# Side-chain swaps in a minibinder against a Mesorhizobium DUF6881 protein

The target was a DUF6881 domain-containing protein from an unclassified Mesorhizobium, and the sequence used may represent one domain of it.

Target sequence: MRYLKVMSNLNQDDVPVTTFHEVDDDDFESRKIEIYPDSTIEMASYGMQTKESGLSPEKFEAIDEINALQGFDAAEMAKEEFERQWDLASNYIRNK

Starting minibinder, 92 residues: SREELLEEFLREMEPVERDPSALEAVVEIFRLRREGKLPPPSLRTRRFSRLFRVLVEEEGIPEEAADRFYEVVSDKELAERALRRYERILRR

Co-folded model of the target and the binder:
């Protein structure tokens, strides 16, 4: 498992400003959190997704490939920080 | 195979080719891909979800085609081939 934070500066209302990803050892995304410019959140995991989200069916890019794209910045993050963000997002969705 | 993927995608999307308004919305996604403005891990974002929901509801696209849409858009060569086809249709 590896954990990634991706930030975007494209400033479009239907593109996330920050995403958090859990990626398995086969490079498939297993959990995702999306934070949008209006501070709303979408989430996805195996068998569960919010209305406007979904897991990628393709292998996840290497960090260097994402960082080669204009307007994106990707870095590894700790599992513990991902779990904290997952819990925060889950509480947001439950209380919305 | 990649050719089979593209062929099945184009077949599933055939109803969209007959609706210029819907096709323009799809073409916008592929143009963003050509320009390098689509984030790779977020193709299944609100933009895609909202568009695909409209395609299913209004154009009768099978819900299962969402994964093929995502796979084609994610493949630079296939995305460009689809875009060129759609641009040609729009000029008619």
């Amino acid at each position: 498992m590896r954990y990634l934070k991706v930030m975007s500066n494209l400033n479009q209302d239907d593109v996330p400003v920050t995403t958090f990803h859990e990626v398995d050892d086969d490079d498939f995304e297993s959990r995702k959190i999306e934070i949008y410019p209006d501070s709303t959140i979408e989430m996805a995991s195996y068998g569960m997704q919010t209305k406007e989200s979904g897991l990628s069916p393709e292998k996840f890019e290497a960090i260097d490939e994402i960082n080669a794209l204009q307007g994106f910045d990707a870095a590894e993050m700790a599992k513990e920080e991902f779990e904290r963000q997952w819990d925060l997002a889950s509480n947001y969705i439950r209380n919305k | 195979s990649r050719e089979e993927l593209l062929e099945e995608f184009l077949r599933e999307m055939e109803p969209v080719e007959r609706d210029p308004s819907a096709l323009e919305a799809v073409v916008e996604i592929f143009r963003l891909r050509r320009e390098g403005k689509l984030p790779p891990p977020s193709l299944r974002t609100r933009r895609f979800s909202r568009l695909f929901r409209v395609l299913v509801e209004e154009e009768g696209i099978p819900e299962e085609a969402a994964d093929r849409f995502y796979e084609v858009v994610s493949d630079k060569e296939l995305a460009e081939r689809a875009l060129r086809r759609y641009e040609r249709i729009l000029r008619r």

The starting site was largely acidic. Target D14, D38, E42 and E52 formed salt bridges with arginines on the binder's third helix, while target V15, L69 and F72 met prolines in the preceding loop. All structures and binding outcomes described here were computed, and none was measured.

Each mutant was built on the current lead, the best design up to that point, and compared with it. Swaps always refer to binder residues.

## L38I and P40L

Carrying L38I and P40L, the binder was predicted to be about unchanged in binding. Loop residue 38 traded a glancing contact with target F72 for one with L69. At position 40, leucine kept proline's contact with target E61 but lost L69. These hydrophobic exchanges seemed to matter little, and the starting design remained the lead.

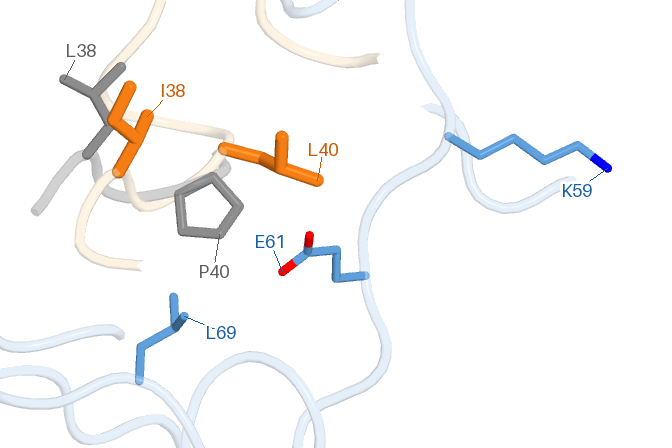
P40L and L38I near target K59, E61 and L69, with old side chains gray, new ones orange and target residues blue. These views use one predicted model apiece and draw its polar contacts as dashes; only those that persist from model to model count as bonds in the text.

## P39D and R46F

In terms of predicted binding, P39D with R46F was a step backward. The mutant had no reliable pose. In the lead, binder P39 lay against target V15 and F72, and binder R46 formed salt bridges with target D38, E42 and E52. Either a charge beside hydrophobic residues or the loss of a cation among carboxylates could have been responsible.

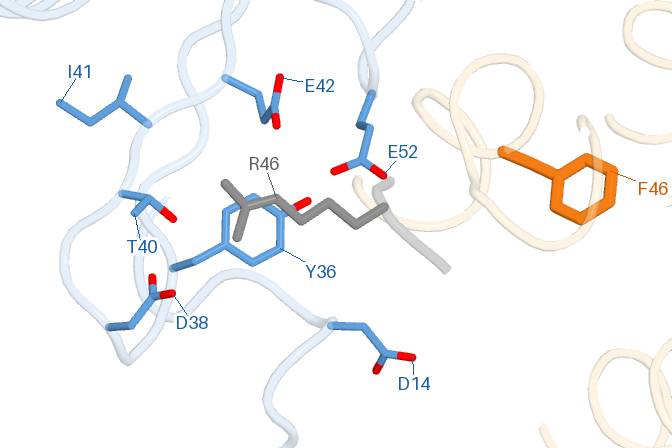
R46F, laid onto the earlier pose, with target Y36, D38, E42 and E52.

## L43F and T45R

The mutant with L43F and T45R was predicted to bind more tightly, and it became the current lead. In helix 3, L43 had made no stable contact, whereas phenylalanine nestled against target V6, P16, T19, H21 and F72, a largely nonpolar patch suited to an aromatic ring. Residue 45 moved from target P16 to S53 and G54, with arginine hydrogen-bonding to the L55 backbone.

The pose shifted, and binder S42 gained hydrogen bonds to target E29 and K32. Filling the patch was a plausible source of the gain, although the swaps were not separated.

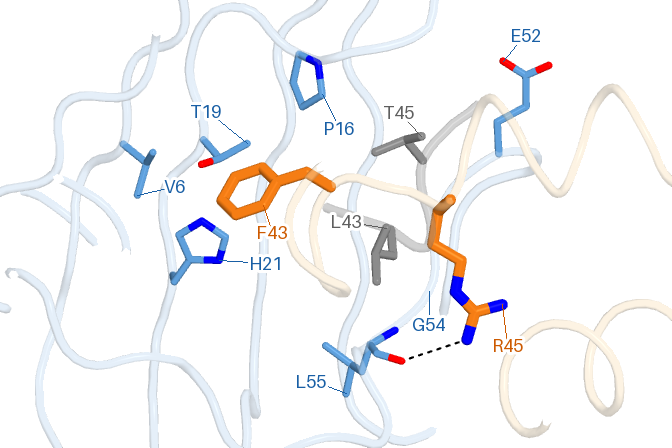
L43F and T45R with target V6, P16, T19, H21, G54 and L55.

## S49K and S74A

If tested, the mutant with S49K and S74A would be expected to come out ahead, and both swaps were carried forward. Lysine 49 kept serine's contact with target E52 and added a hydrogen bond to the S53 backbone. In helix 4, alanine 74 still touched target E58 but gave up serine's hydrogen bond. A longer, positive side chain beside the acidic loop may have outweighed that loss.

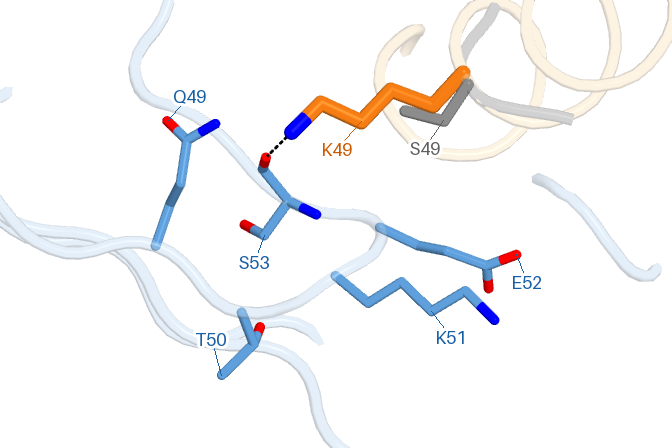
S49K beside target K51, E52 and S53.

## K49R and Y70T

K49R with Y70T likely made the design a looser binder than the current lead. Arginine reproduced lysine's contacts with target E52 and S53, and threonine in helix 4 rested on target P57, which tyrosine had only grazed. The contacts did not explain the decline.

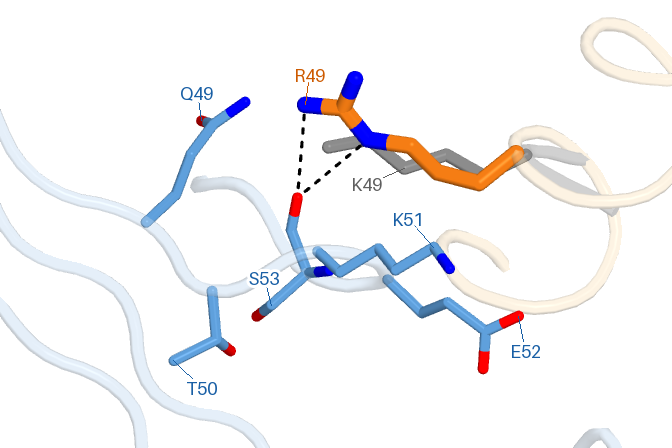
K49R beside target K51, E52 and S53.

## R45M and R46L

Carrying R45M and R46L, the binder was predicted to be severely impaired, and no dependable pose emerged. Binder R45 had hydrogen-bonded to the backbone of target G54 and L55, while binder R46 had bonded to target D13 and T40 and paired with three carboxylates. Neither hydrophobic side chain could supply such interactions.

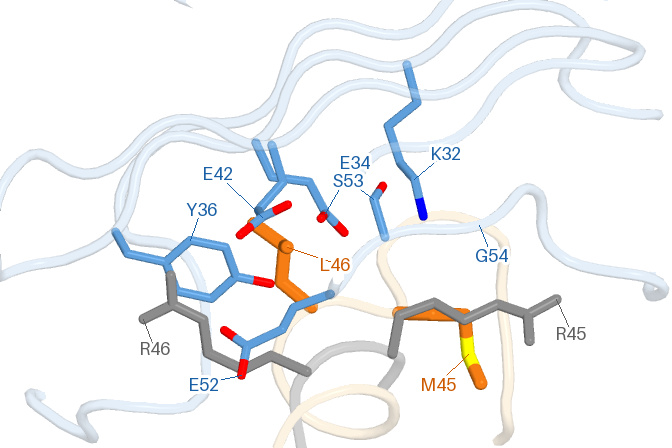
R46L and R45M, laid onto the earlier pose, with target Y36, E42, E52, S53 and G54.

## P40V and P41L

In predicted binding, P40V with P41L was a large step backward. The prolines at the entrance to helix 3 had touched target L69 and F72 (position 40) and E58 (position 41). The mutant docked differently, with valine against target S56, E58, F60 and E61, and leucine against I66 and F72. Removing both prolines may have loosened the turn that positioned the helix.

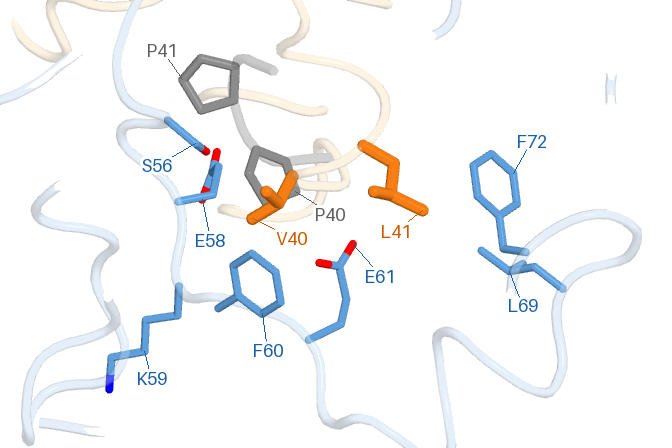
P40V and P41L, with the old binder laid onto the new pose, near target E58, F60, E61 and F72.

## K49N and A74R

On its own, the mutant with K49N and A74R was expected to bind less tightly than the current lead. Asparagine kept the hydrogen bond to the target S53 backbone but lost contact with E52. Arginine 74 touched target E58, as alanine had, without forming a salt bridge. The shorter, neutral residue at 49 perhaps suited the acidic loop less well.

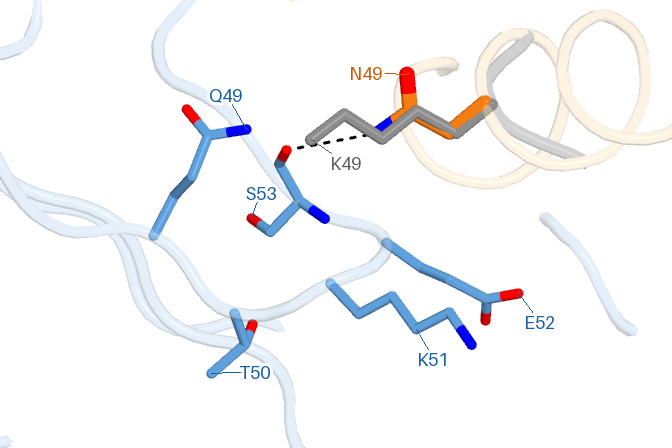
K49N beside target E52 and S53.

## P39D and R47N

A test of P39D with R47N would be expected to put it far behind the current lead. No credible pose was found. Binder P39 had only brushed target V15 and F72, but binder R47 had hydrogen-bonded to target Q12 and formed a salt bridge with D14. The pair removed that cation and added an anion against an acidic target, and either could have been costly.

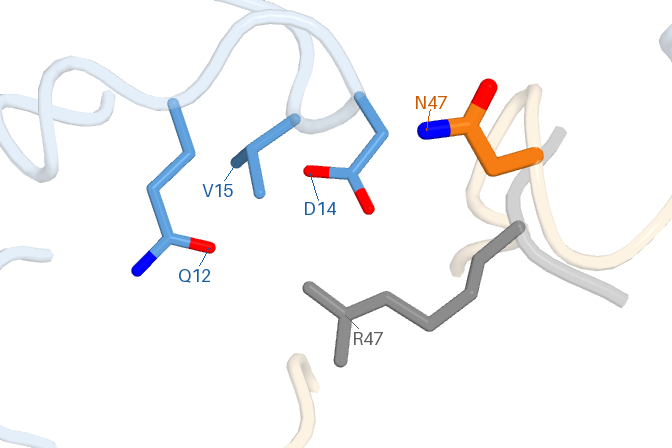
R47N near target Q12, D14 and V15.

## R45A and R47G

R45A with R47G likely made the design a much looser binder. Alanine 45 retained only target S53, losing the G54 contact and both backbone hydrogen bonds. Glycine 47 lost the bonds to target Q12 and D14 and scarcely reached the latter. Shrinking both residues presumably weakened the hold on two target loops, and glycine may also have destabilized the helix.

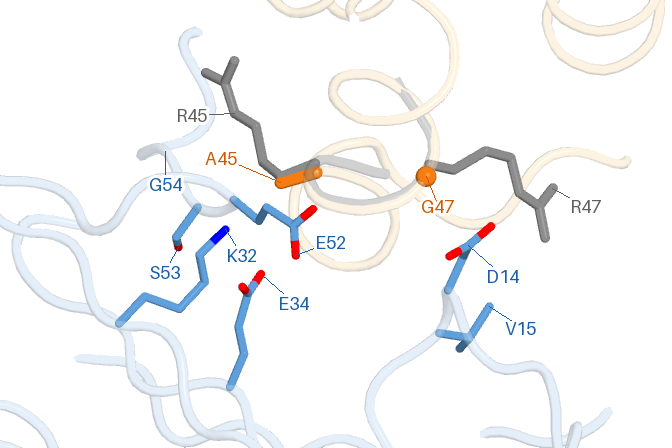
R45A and R47G with target D14, S53 and G54.

## S42E and F43L

With S42E and F43L, the binder was predicted to be impaired. Glutamate lost serine's side-chain hydrogen bonds to target E29 and K32 and sat close to the like-charged E61. Leucine 43 kept target P16, T19 and F72 but no longer reached V6 or H21. Repulsion and a less completely filled patch were both plausible causes.

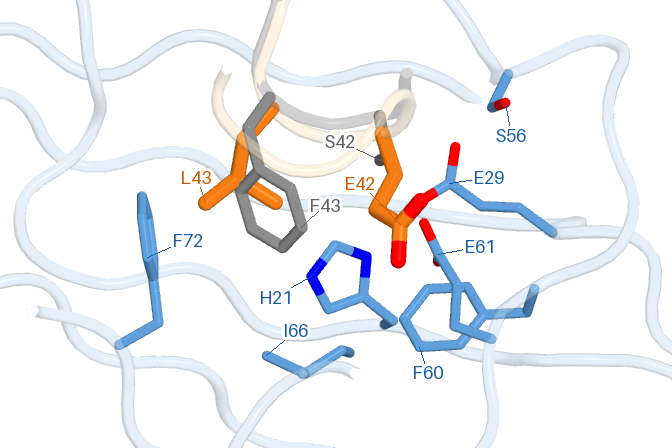
S42E and F43L with target H21, E29, F60, E61 and F72.

## F43L and R46A

For modelled binding, F43L with R46A was a major setback, leaving no trustworthy pose. The swaps removed both the ring on the nonpolar patch and the arginine among target D38, E42 and E52. F43L had retained a pose when paired with S42E, which suggested that losing binder R46 was especially damaging.

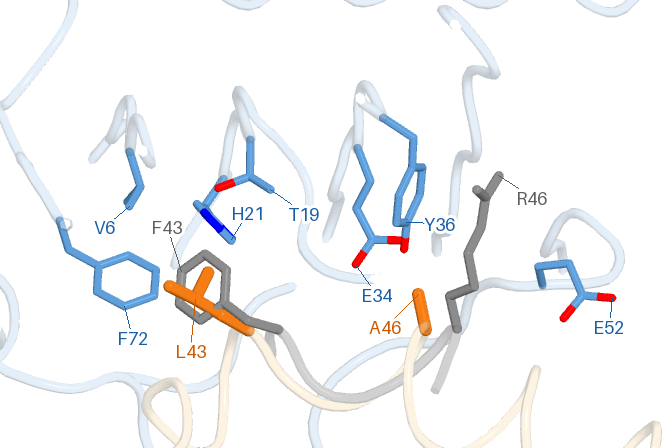
R46A and F43L with target V6, H21, Y36, E52 and F72.

## P40I and R45W

The mutant with P40I and R45W was predicted to bind about as tightly as the current lead, which was retained. Isoleucine 40 kept target F72 and exchanged L69 for E61. Tryptophan 45 covered target S53, G54 and L55 and kept the G54 backbone bond, without placing a positive charge near target K32. Position 45 therefore appeared not to need a cation.

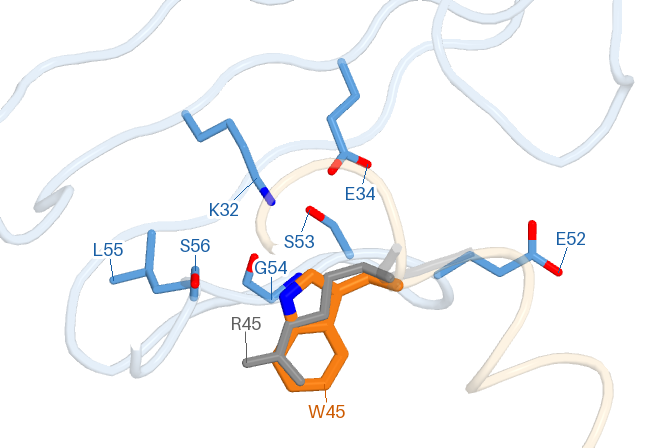
R45W with target K32, S53, G54 and L55.

## R50N and Y70E

If tested, R50N with Y70E would be expected to fall well behind. Asparagine 50 lost arginine's salt bridge with target E52 and only skimmed D14 and E52. Glutamate 70 made no lasting contact where tyrosine had brushed target P57. Both swaps made the binder more negative, which probably disfavored this acidic surface.

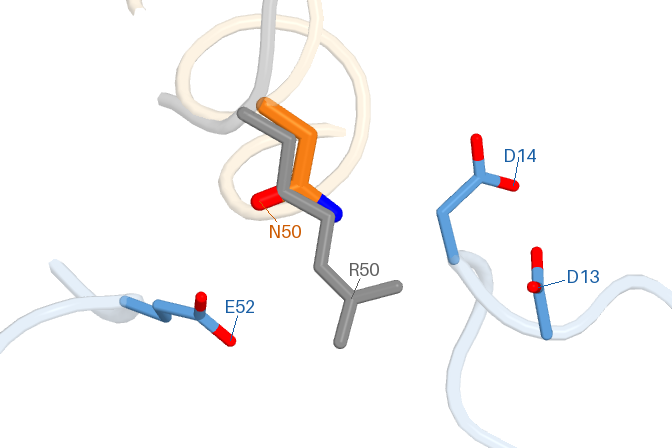
R50N near target D13, D14 and E52.

## R45I and R47K

R45I with R47K likely produced a tighter binder, and this mutant became the current lead. Isoleucine lay against target S53 and G54, giving up arginine's backbone hydrogen bonds but also its unfavorable proximity to target K32. Lysine 47 preserved the bonds to target Q12 and D14. Elsewhere, binder F43 gained target F60, and binder R44 formed a salt bridge with target E58.

Relief of repulsion may have helped, but it could not be the whole explanation, since the tryptophan mutant had also removed that charge without a gain.

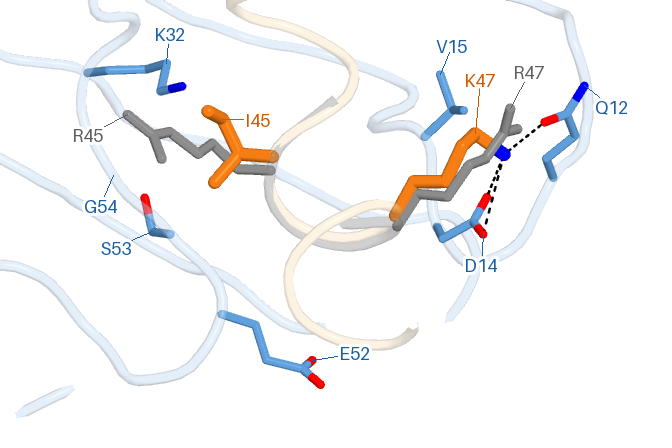
R45I and R47K with target Q12, D14, K32, S53 and G54.

## I45A and K49N

Carrying I45A and K49N, the binder was predicted to be greatly impaired and had no well-defined pose. Isoleucine had covered target S53 and G54, while lysine had engaged E52 and the S53 backbone. Shortening both probably left too little contact with this loop.

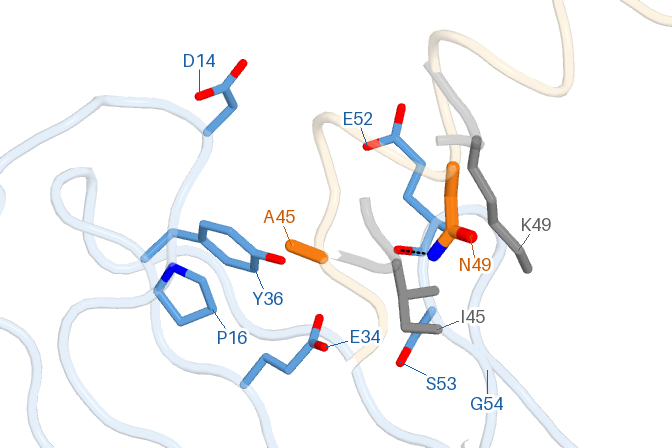
I45A and K49N with target E52, S53 and G54.

## P41S and I61V

In terms of predicted binding, P41S with I61V was neither a clear gain nor a loss, and the lead was kept. Serine 41 retained proline's contact with target E58 and added a hydrogen bond to S56. Loop residue 61 made no persistent contact in either form. Proline at 41 thus seemed dispensable, at least with binder P40 in place.

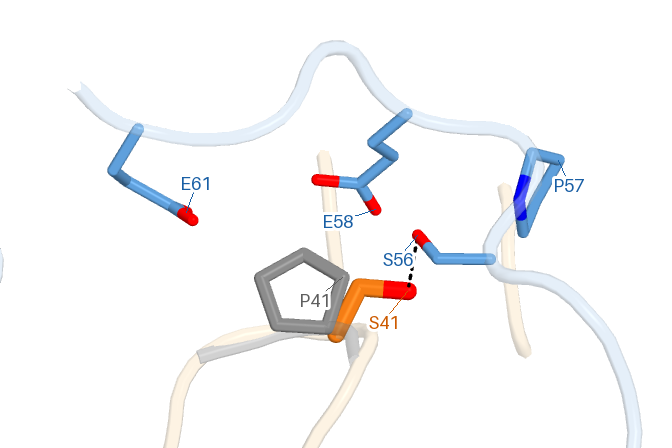
P41S near target S56 and E58.

## S42R and K49V

The mutant with S42R and K49V was expected to bind far less tightly. Arginine 42 abandoned serine's bonds to target E29 and K32 for the K59 backbone and a salt bridge with E61. Valine 49 still touched target E52 but lost the S53 hydrogen bond. The pose shifted, separating binder F43 from target T19 and binder R44 from target E58. Arginine may have been too large for serine's place.

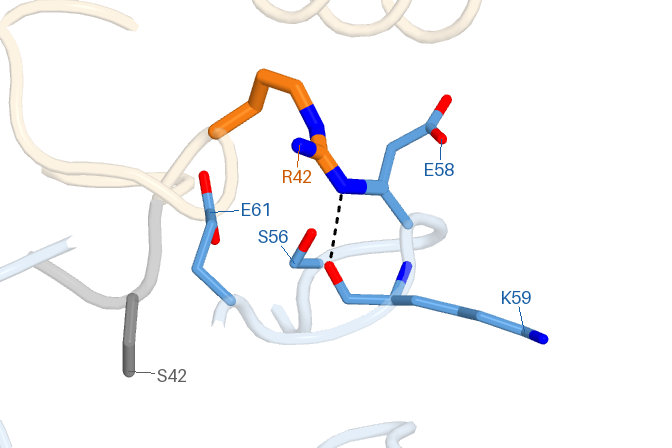
S42R, with the old binder laid onto the new pose, near target E58, K59 and E61.

## The final design

The best design overall was the lead established by R45I and R47K. It differed from the start by L43F, T45I, R47K, S49K and S74A, had a confidently modelled interface, and was predicted to bind far better.

Final sequence: SREELLEEFLREMEPVERDPSALEAVVEIFRLRREGKLPPPSFRIRKFKRLFRVLVEEEGIPEEAADRFYEVVADKELAERALRRYERILRR

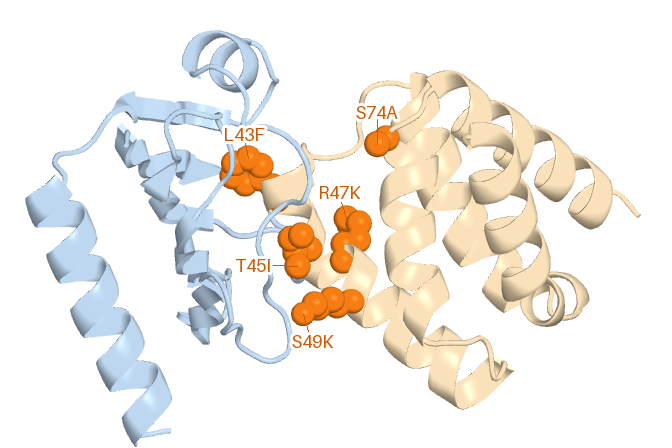
The final complex, with the target pale blue, the binder pale orange and side chains that differ from the start as orange spheres.

## What the predictions favored

Helix 3 carried the interface, although the paired swaps made each positional preference an inference. The predictions favored an aromatic ring at binder position 43, against target V6, T19, H21, F60 and F72, and a small hydrogen-bonding residue at 42, beside target E29 and K32. Position 45 suited a substantial side chain over target S53 and G54, with isoleucine in the best design.

The acidic surface favored cations: arginine at binder position 46 for target E42 and E52, lysine or arginine at 47 for D14, lysine at 49 beside E52 and S53, and arginine at 50 for D13 and E52. Binder R44 and R53 added salt bridges to target E58 and E52.

The predictions argued against replacing binder R46, neutralizing positions 47, 49 or 50, trimming 45 to alanine, or putting a large charged residue at 42. They also disfavored adding acidic residues near the interface and removing the prolines at 40 and 41 together.